Side-chain recognition between a nanobody and a Paenibacillus DUF2442 protein

The target is a DUF2442 domain-containing protein from Paenibacillus, and the sequence used may represent just one domain of it. The site is an acidic surface made largely of loops, with hydrophobic side chains among the charges. The binder is a 117-residue nanobody (VHH). All structures and binding outcomes here are computed, and none has been measured.

Target sequence: MNELRAVAIGPDRTEIVVGFGTNEELAAWYRSEVEVSEEEWADYTVSDFPLDKKLEWEDAGEMTLRELVADCSDFPIIAGWED

Starting nanobody: QVQLQESGGGLVQPGGSLRLSCAASGFISSILGMRWYRQAPGEEREFVAFIKSGGDITNYADSVKGRFTISRDNGKNTLYLQMNSLKPEDTAVYFCVALLTTGPDSWGQGTQVTVSS

The two are predicted to dock like this:
């Protein structure tokens, strides 16, 4: 069964990708959307991000990432503006 | 890629009401949520209200809870802010802001609200 998941991608300021598949697949999608050079990519990390943990989202309040993206249907997406 | 246009501002007496509208156009399917911010002269921008794209989750600044209501229409292209029991401190330019799945937030031009006796 293919489950929705999220990864944090970036060097210092991370963006959150929500979608299906492995970290590698989501990172590849991210690179295709956000033109990141091979040179820049060398400093990027990709790590799991909790989909179901209550978090404070800037000027949106407390909710889980799953709640934030519940109305989206065309994954993957970039959903992160939390540092 | 998302354009926002606010309307409905104006001059109102303390205790009065106004309803602001924000029309969204362009790639509206990329909207995760929408916000109202306000800015009084010489002040920093202040969060007012948030609504998630599905309409099921809202959040308000403490200063407006119980007086302001954020909502959206059936087509999800128009955002509203119903402002009741208005006070002079609510005087500001009000901005509509869209949070996008694809890039930086999109901002409207703002609409002036003046609460004065």
């Amino acid at each position: 069964m293919n489950e929705l998941r999220a990864v944090a991608i970036g060097p210092d300021r991370t963006e959150i990708v929500v979608g299906f598949g492995t970290n590698e697949e989501l990172a590849a999608w991210y690179r295709s959307e956000v033109e990141v050079s091979e040179e820049e990519w060398a400093d990027y990390t990709v790590s799991d991000f909790p989909l179901d943990k209550k978090l404070e989202w800037e000027d949106a309040g407390e909710m889980t990432l799953r709640e934030l993206v519940a109305d989206c249907s065309d994954f993957p997406i970039i959903a992160g503006w939390e540092d | 890629q998302v354009q926002l246009q606010e309307s409905g501002g104006g001059l109102v007496q303390p205790g009065g009401s106004l309803r602001l509208s924000c029309a969204a156009s362009g790639f509206i399917s990329s909207i995760l949520g929408m916000r109202w911010y306000r800015q009084a002269p010489g002040e920093e921008r202040e969060f007012v209200a948030f609504i998630k794209s599905g309409g099921d989750i809202t959040n308000y600044a403490d200063s407006v809870k119980g007086r302001f209501t954020i909502s959206r229409d059936n087509g999800k292209n128009t955002l509203y802010l119903q402002m009741n029991s208005l006070k002079p401190e609510d005087t500001a330019v009000y901005f509509c802001v869209a949070l996008l799945t694809t890039g930086p937030d999109s901002w409207g031009q703002g609409t002036q609200v003046t609460v004065s006796s």

Numbering runs sequentially along each chain rather than by an antibody scheme. At the outset, binder Arg35, Tyr37 and Phe47 surround target Asp59. The nanobody's CDR2 loop meets the target from Ala60 to Asp71, while its CDR3 lies against target Ile77, Ile78 and Trp81. Every substitution is made in the binder, on the best design so far, called the template.

1. For the R35Y and K52D variant, the predicted result is a large loss of binding relative to the template. No reliable pose emerges. In the template, CDR1 Arg35 hydrogen-bonds to the backbone of target Glu58 and Asp59, and CDR2 Lys52 forms a salt bridge with target Asp71. Removing two positive charges and adding a negative one plausibly suits this acidic surface poorly.

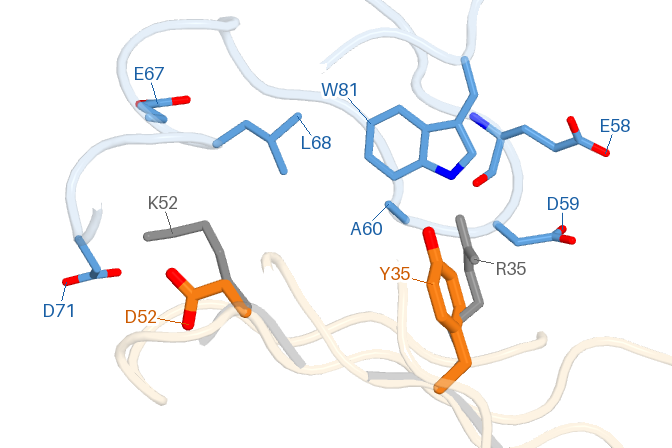
R35Y and K52D are overlaid on the template's pose near target Glu58, Asp59, Glu67 and Asp71, with old side chains gray, new ones orange and target residues blue. Each close-up shows one of several predicted models, with close polar atoms joined by dashes; the text counts only contacts that most of the models share.

2. Applied to this binder, L99R is predicted to be beneficial. The CDR3 arginine keeps the leucine's contact with target Trp81 and adds a hydrogen bond to the backbone of target Gly80, probably because it offers both a long aliphatic stem and a polar tip. Binder Arg35 meanwhile trades its backbone hydrogen bonds for a salt bridge with target Asp59. This variant becomes the template.

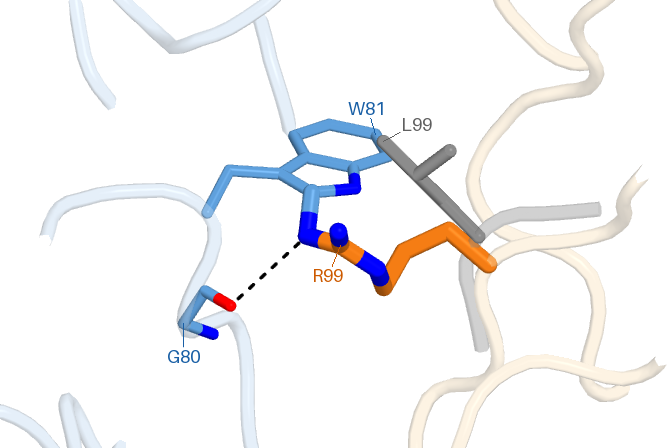
L99R is shown beside target Gly80 and Trp81.

3. Together, I28T and T102R improve predicted affinity. CDR1 position 28 has no persistent contact before or after. In CDR3, where Thr102 also had none, the arginine rests against target Trp29 and donates hydrogen bonds to the backbone of target Asp74 and Pro76. Binder Ser30 gains a bond to target Asp74 as well. The arginine's reach is the likelier explanation, although it is not tested alone. Both substitutions are carried forward.

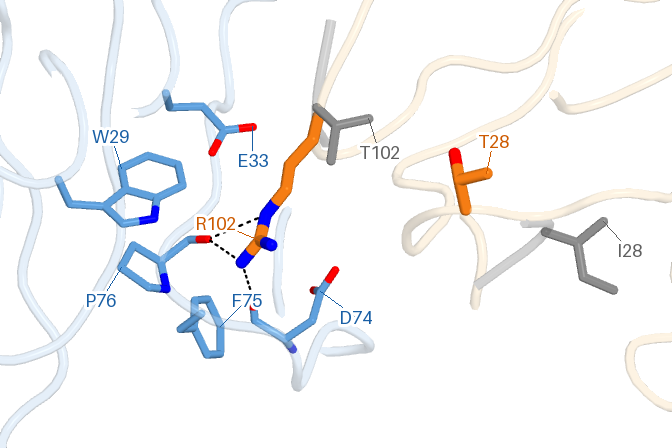
T102R and I28T are shown with target Trp29, Asp74 and Pro76.

4. The L32Q and R99K variant may well bind less tightly than the template, according to the model. CDR1 Leu32 touches target Val69, Ala79 and Trp81; glutamine gives up Val69 and hydrogen-bonds to the backbone of target Ile78 and Ala79. Binder Lys99 still meets target Trp81. The pose shifts, however, and binder Thr101 loses its backbone pairing with target Ile78. A polar amide on a hydrophobic patch may be what disturbs the fit.

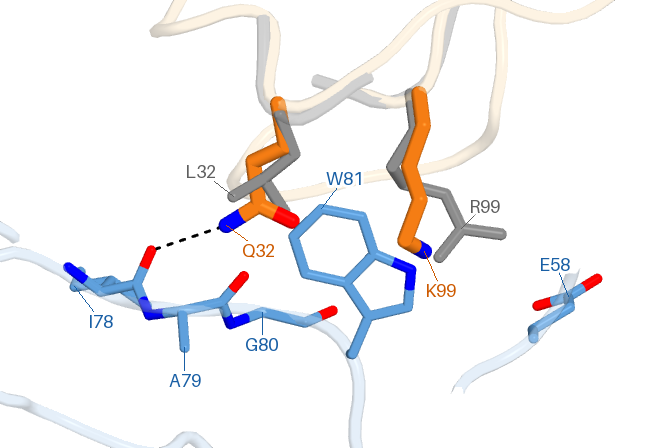
L32Q and R99K are shown near target Ile78, Ala79 and Trp81, with the old binder laid onto the new pose.

5. The computed outcome for S29Y with S30T, compared with the template, is no clear change. In CDR1, Tyr29 only grazes target Glu33 and Asp74. Thr30 touches target Cys72 and keeps one hydrogen bond to target Asp74, but loses the one made by the serine's backbone. Small gains and losses appear to cancel, and the template stands.

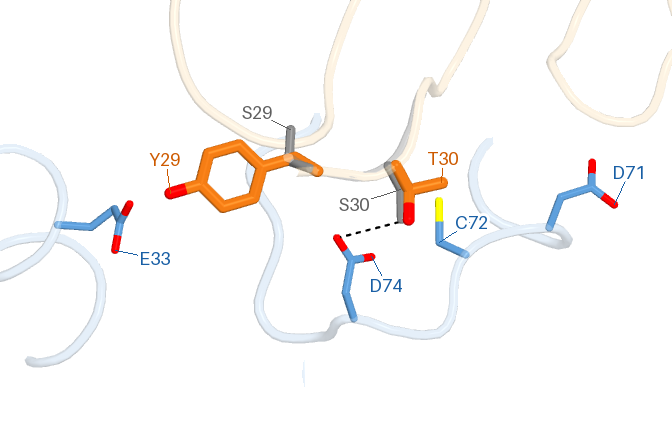
S29Y and S30T are shown with target Glu33, Cys72 and Asp74.

6. For F50H with R102L, the prediction is a steep fall in binding. The complex cannot be modelled with confidence. CDR2 Phe50 normally covers target Asp59, Ala60 and Trp81, and histidine is smaller and more polar. Leucine cannot reproduce the hydrogen bonds from binder Arg102 to the target backbone. Either change could be responsible.

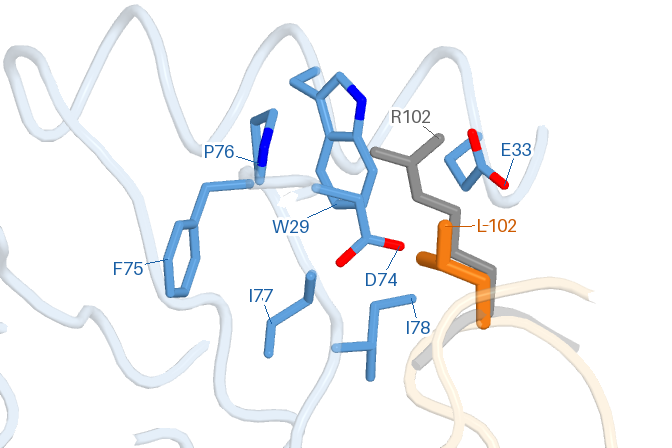
R102L is overlaid on the template's pose near target Trp29, Asp74 and Pro76.

7. In combination, S53L and D56E are predicted to be detrimental. In CDR2, Ser53 only brushes target Asp71, whereas leucine presses against it. Glu56, like the aspartate it replaces, leaves a negative charge near that same carboxylate. The pair may crowd a charged group with hydrocarbon while relieving none of the repulsion.

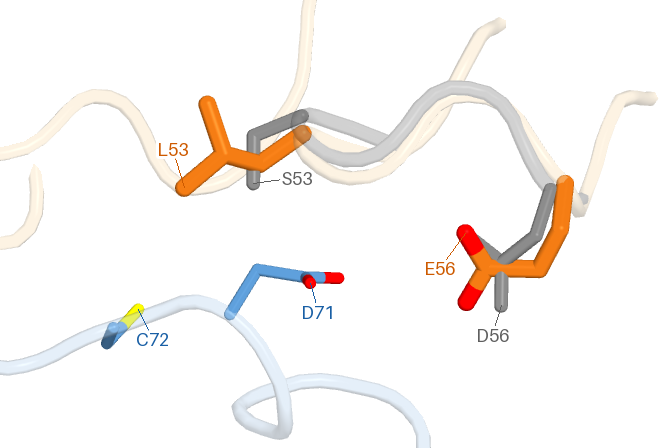
S53L and D56E are shown beside target Asp71 and Cys72.

8. The L32V and G54N substitutions greatly weaken predicted affinity. The shorter binder Val32 touches target Leu68 in place of Val69, Ala79 and Trp81. CDR2 Asn54 retains the glycine's backbone hydrogen bond to target Asp71 and adds another through its side chain. Extra polar contacts evidently do not compensate; lost hydrophobic contact and strain from replacing a loop glycine are both possible causes.

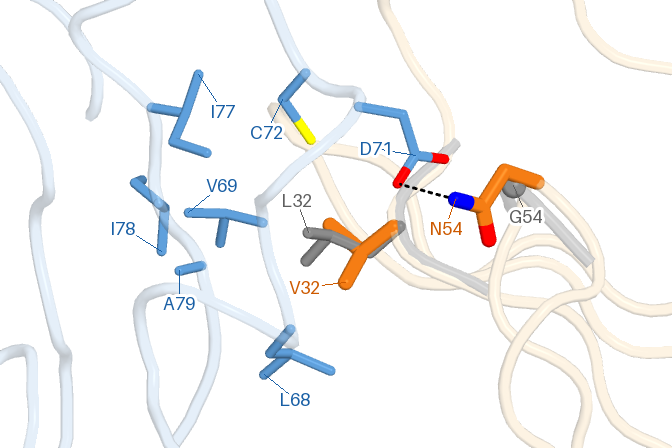
L32V and G54N are shown with target Leu68, Val69, Asp71 and Ala79.

9. The K52W and T101R variant is expected to bind far less tightly than the template. It yields no dependable pose. Tryptophan can supply neither the salt bridge from binder Lys52 to target Asp71 nor, probably, its hydrogen bond to the backbone of target Glu67. Arginine replaces a compact CDR3 threonine that fits against target Ile77 and bonds to target Asp74 and Ile78. Both positions may lack room for such bulk.

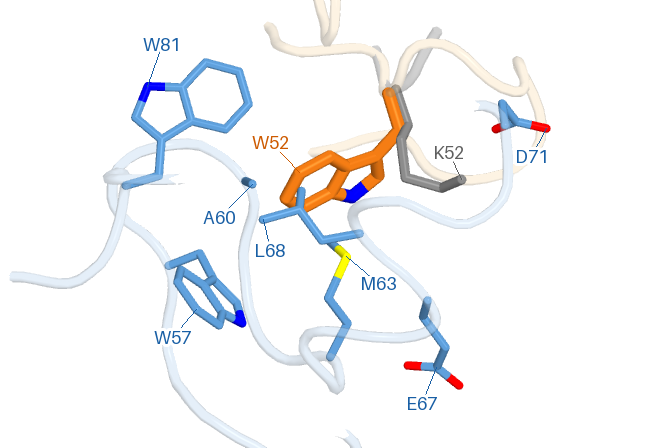
K52W is overlaid on the template's pose near target Glu67, Leu68 and Asp71.

10. The modelled outcome for F50T with S53G, set against the template, is a large loss. The binder finds no well-defined placement. Threonine is too small to replace the ring of binder Phe50 over target Asp59, Ala60 and Trp81, while binder Ser53 had little contact to lose. As in variant 6, the ring's removal is suspect, though glycine could also loosen CDR2.

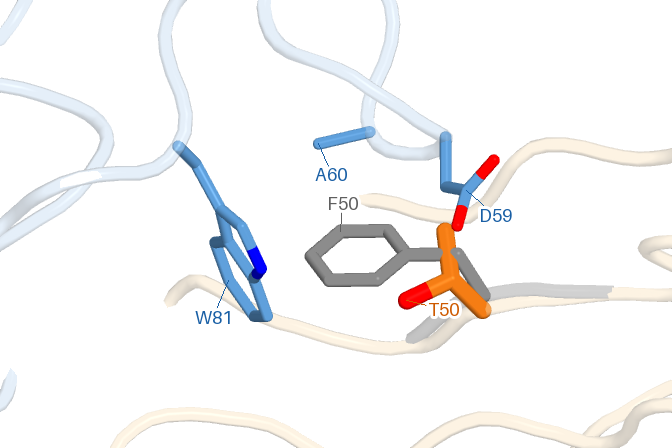
F50T is overlaid on the template's pose near target Asp59, Ala60 and Trp81.

11. For R35N with K52A, binding is computed to fall well below that of the template. Binder Asn35 hydrogen-bonds to the backbone of target Asp59 but loses the arginine's salt bridge to that residue and its contact with target Trp81. Binder Ala52 makes no lasting contact, abandoning target Glu67, Leu68 and Asp71. Losing both salt bridges, with little in their place, probably explains the decline.

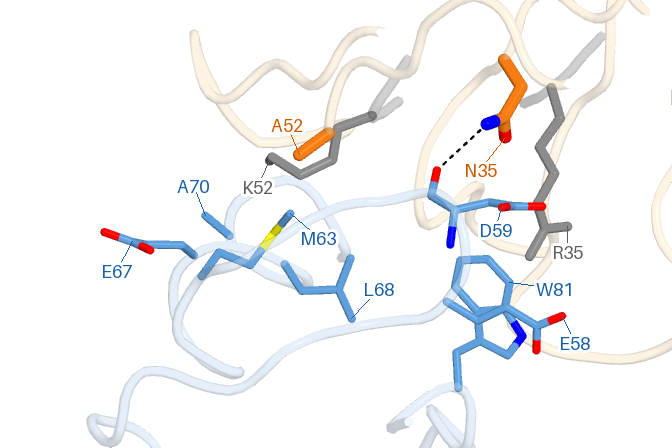
R35N and K52A are shown with target Asp59, Glu67, Leu68 and Trp81.

12. Applied together, R99K and R102K are predicted to be about neutral. Binder Lys99 leaves target Trp81 and merely skims Gly80. Binder Lys102 preserves the arginine's contacts with target Trp29, Asp74 and Pro76 and adds a salt bridge to Asp74. Either long cation seems to serve at 102, and the tolerance of Lys99 here points toward Gln32 as the difficulty in variant 4. The template is unchanged.

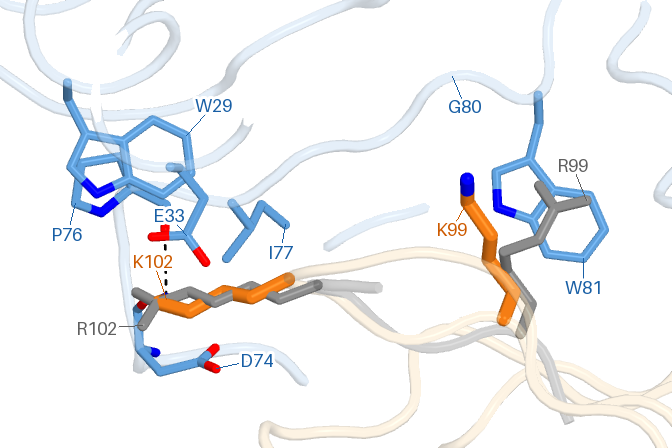
R99K and R102K are shown with target Trp29, Asp74, Pro76, Gly80 and Trp81.

13. G54K weakens predicted affinity. The CDR2 lysine keeps the backbone hydrogen bond to target Asp71 and adds a salt bridge to it, while binder Lys52 loses some contact with target Glu67. The contacts alone do not explain the loss. Considered with variant 8, it suggests that this turn prefers glycine even to a side chain that complements the target.

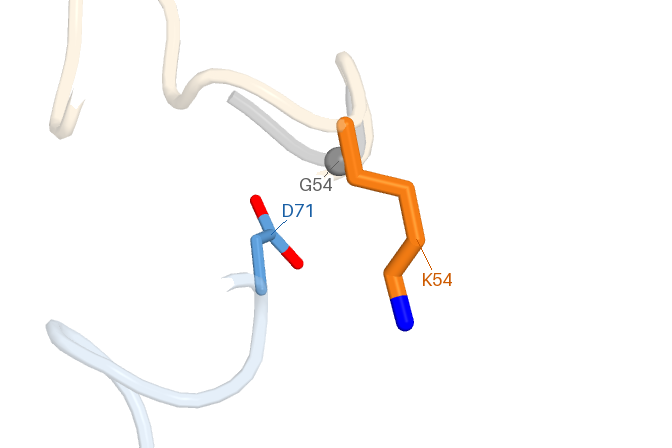
G54K is shown beside target Asp71.

14. The S29Y and R99L variant may well bind more tightly than the template, as modelled. Binder Tyr29 now lies against target Asp74, and neighbouring Ser30 gains contact with target Cys72 and a hydrogen bond to the backbone of Ser73. Binder Leu99 has no stable contact, and Arg35 exchanges its salt bridge with target Asp59 for a backbone bond. A better-seated CDR1 may account for the gain, but tyrosine brought no net benefit alongside Thr30 in variant 5, so the credit is uncertain. This variant becomes the template.

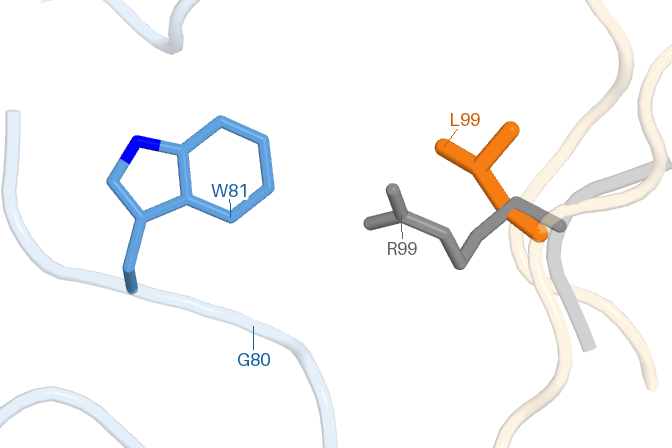
R99L is shown beside target Gly80 and Trp81.

15. The predicted outcome for R35L with L99R, relative to the template, is a gain. Binder Leu35 stays against target Asp59 but gives up the arginine's backbone hydrogen bonds. Binder Arg99, replacing a leucine with no regular partner, takes over the polar role, bonding to the backbone of target Glu58 and forming a salt bridge with Asp59. The charge in effect moves from CDR1 to CDR3, perhaps because leucine leaves it room. Both substitutions are kept.

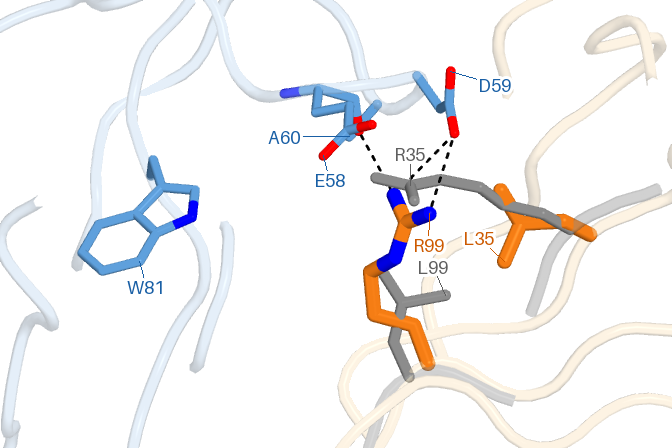
R35L and L99R are shown with target Glu58, Asp59, Ala60 and Trp81.

16. For L32V with L35G, the computed result is a severe loss of binding. No credible pose is obtained. Valine shortens the binder side chain that reaches target Ala79, and glycine removes the one lying against target Asp59. Together they probably leave cavities in the interface.

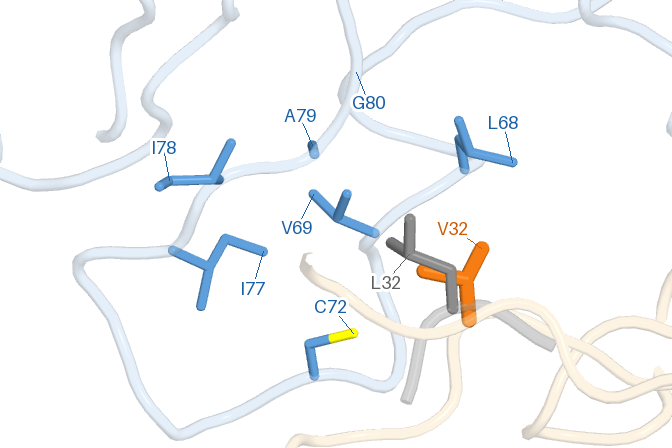
L32V is overlaid on the template's pose near target Val69, Ile78 and Ala79.

The best design overall is variant 15, which differs from the start by I28T, S29Y, R35L, L99R and T102R. Its interface is modelled with confidence, and it is predicted to bind far better than the starting nanobody.

Final nanobody: QVQLQESGGGLVQPGGSLRLSCAASGFTYSILGMLWYRQAPGEEREFVAFIKSGGDITNYADSVKGRFTISRDNGKNTLYLQMNSLKPEDTAVYFCVARLTRGPDSWGQGTQVTVSS

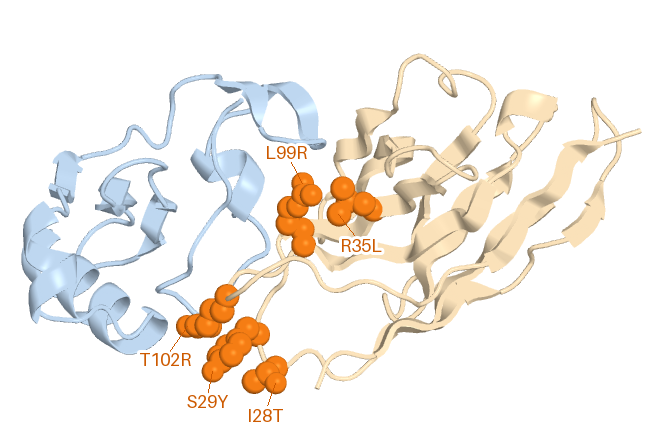
The whole final complex is shown with the target pale blue, the binder pale orange and the side chains that differ from the start as orange spheres.

Against this target, the predictions favor long, positively charged side chains at three binder positions: Lys52 at target Glu67 and Asp71, Arg99 at target Glu58 and Asp59, and arginine or lysine at 102, between target Trp29 and the loop bearing Asp74 and Pro76. Leucine is favored at binder position 35 when Arg99 supplies the charge, with Tyr37 and Phe47 completing the enclosure of target Asp59.

The predictions also favor retaining binder Leu32 against target Ala79, the ring of binder Phe50 over target Ala60, and compact binder Thr101 beside target Ile77 and Ile78. Binder Tyr29 with Ser30 suits the target loop from Cys72 to Asp74. They disfavor shrinking the hydrophobic side chains or making them polar, removing the charge at 52, and adding bulk at 53 or 54, although most of this evidence comes from paired substitutions. As G54K shows, even a new salt bridge need not improve predicted binding.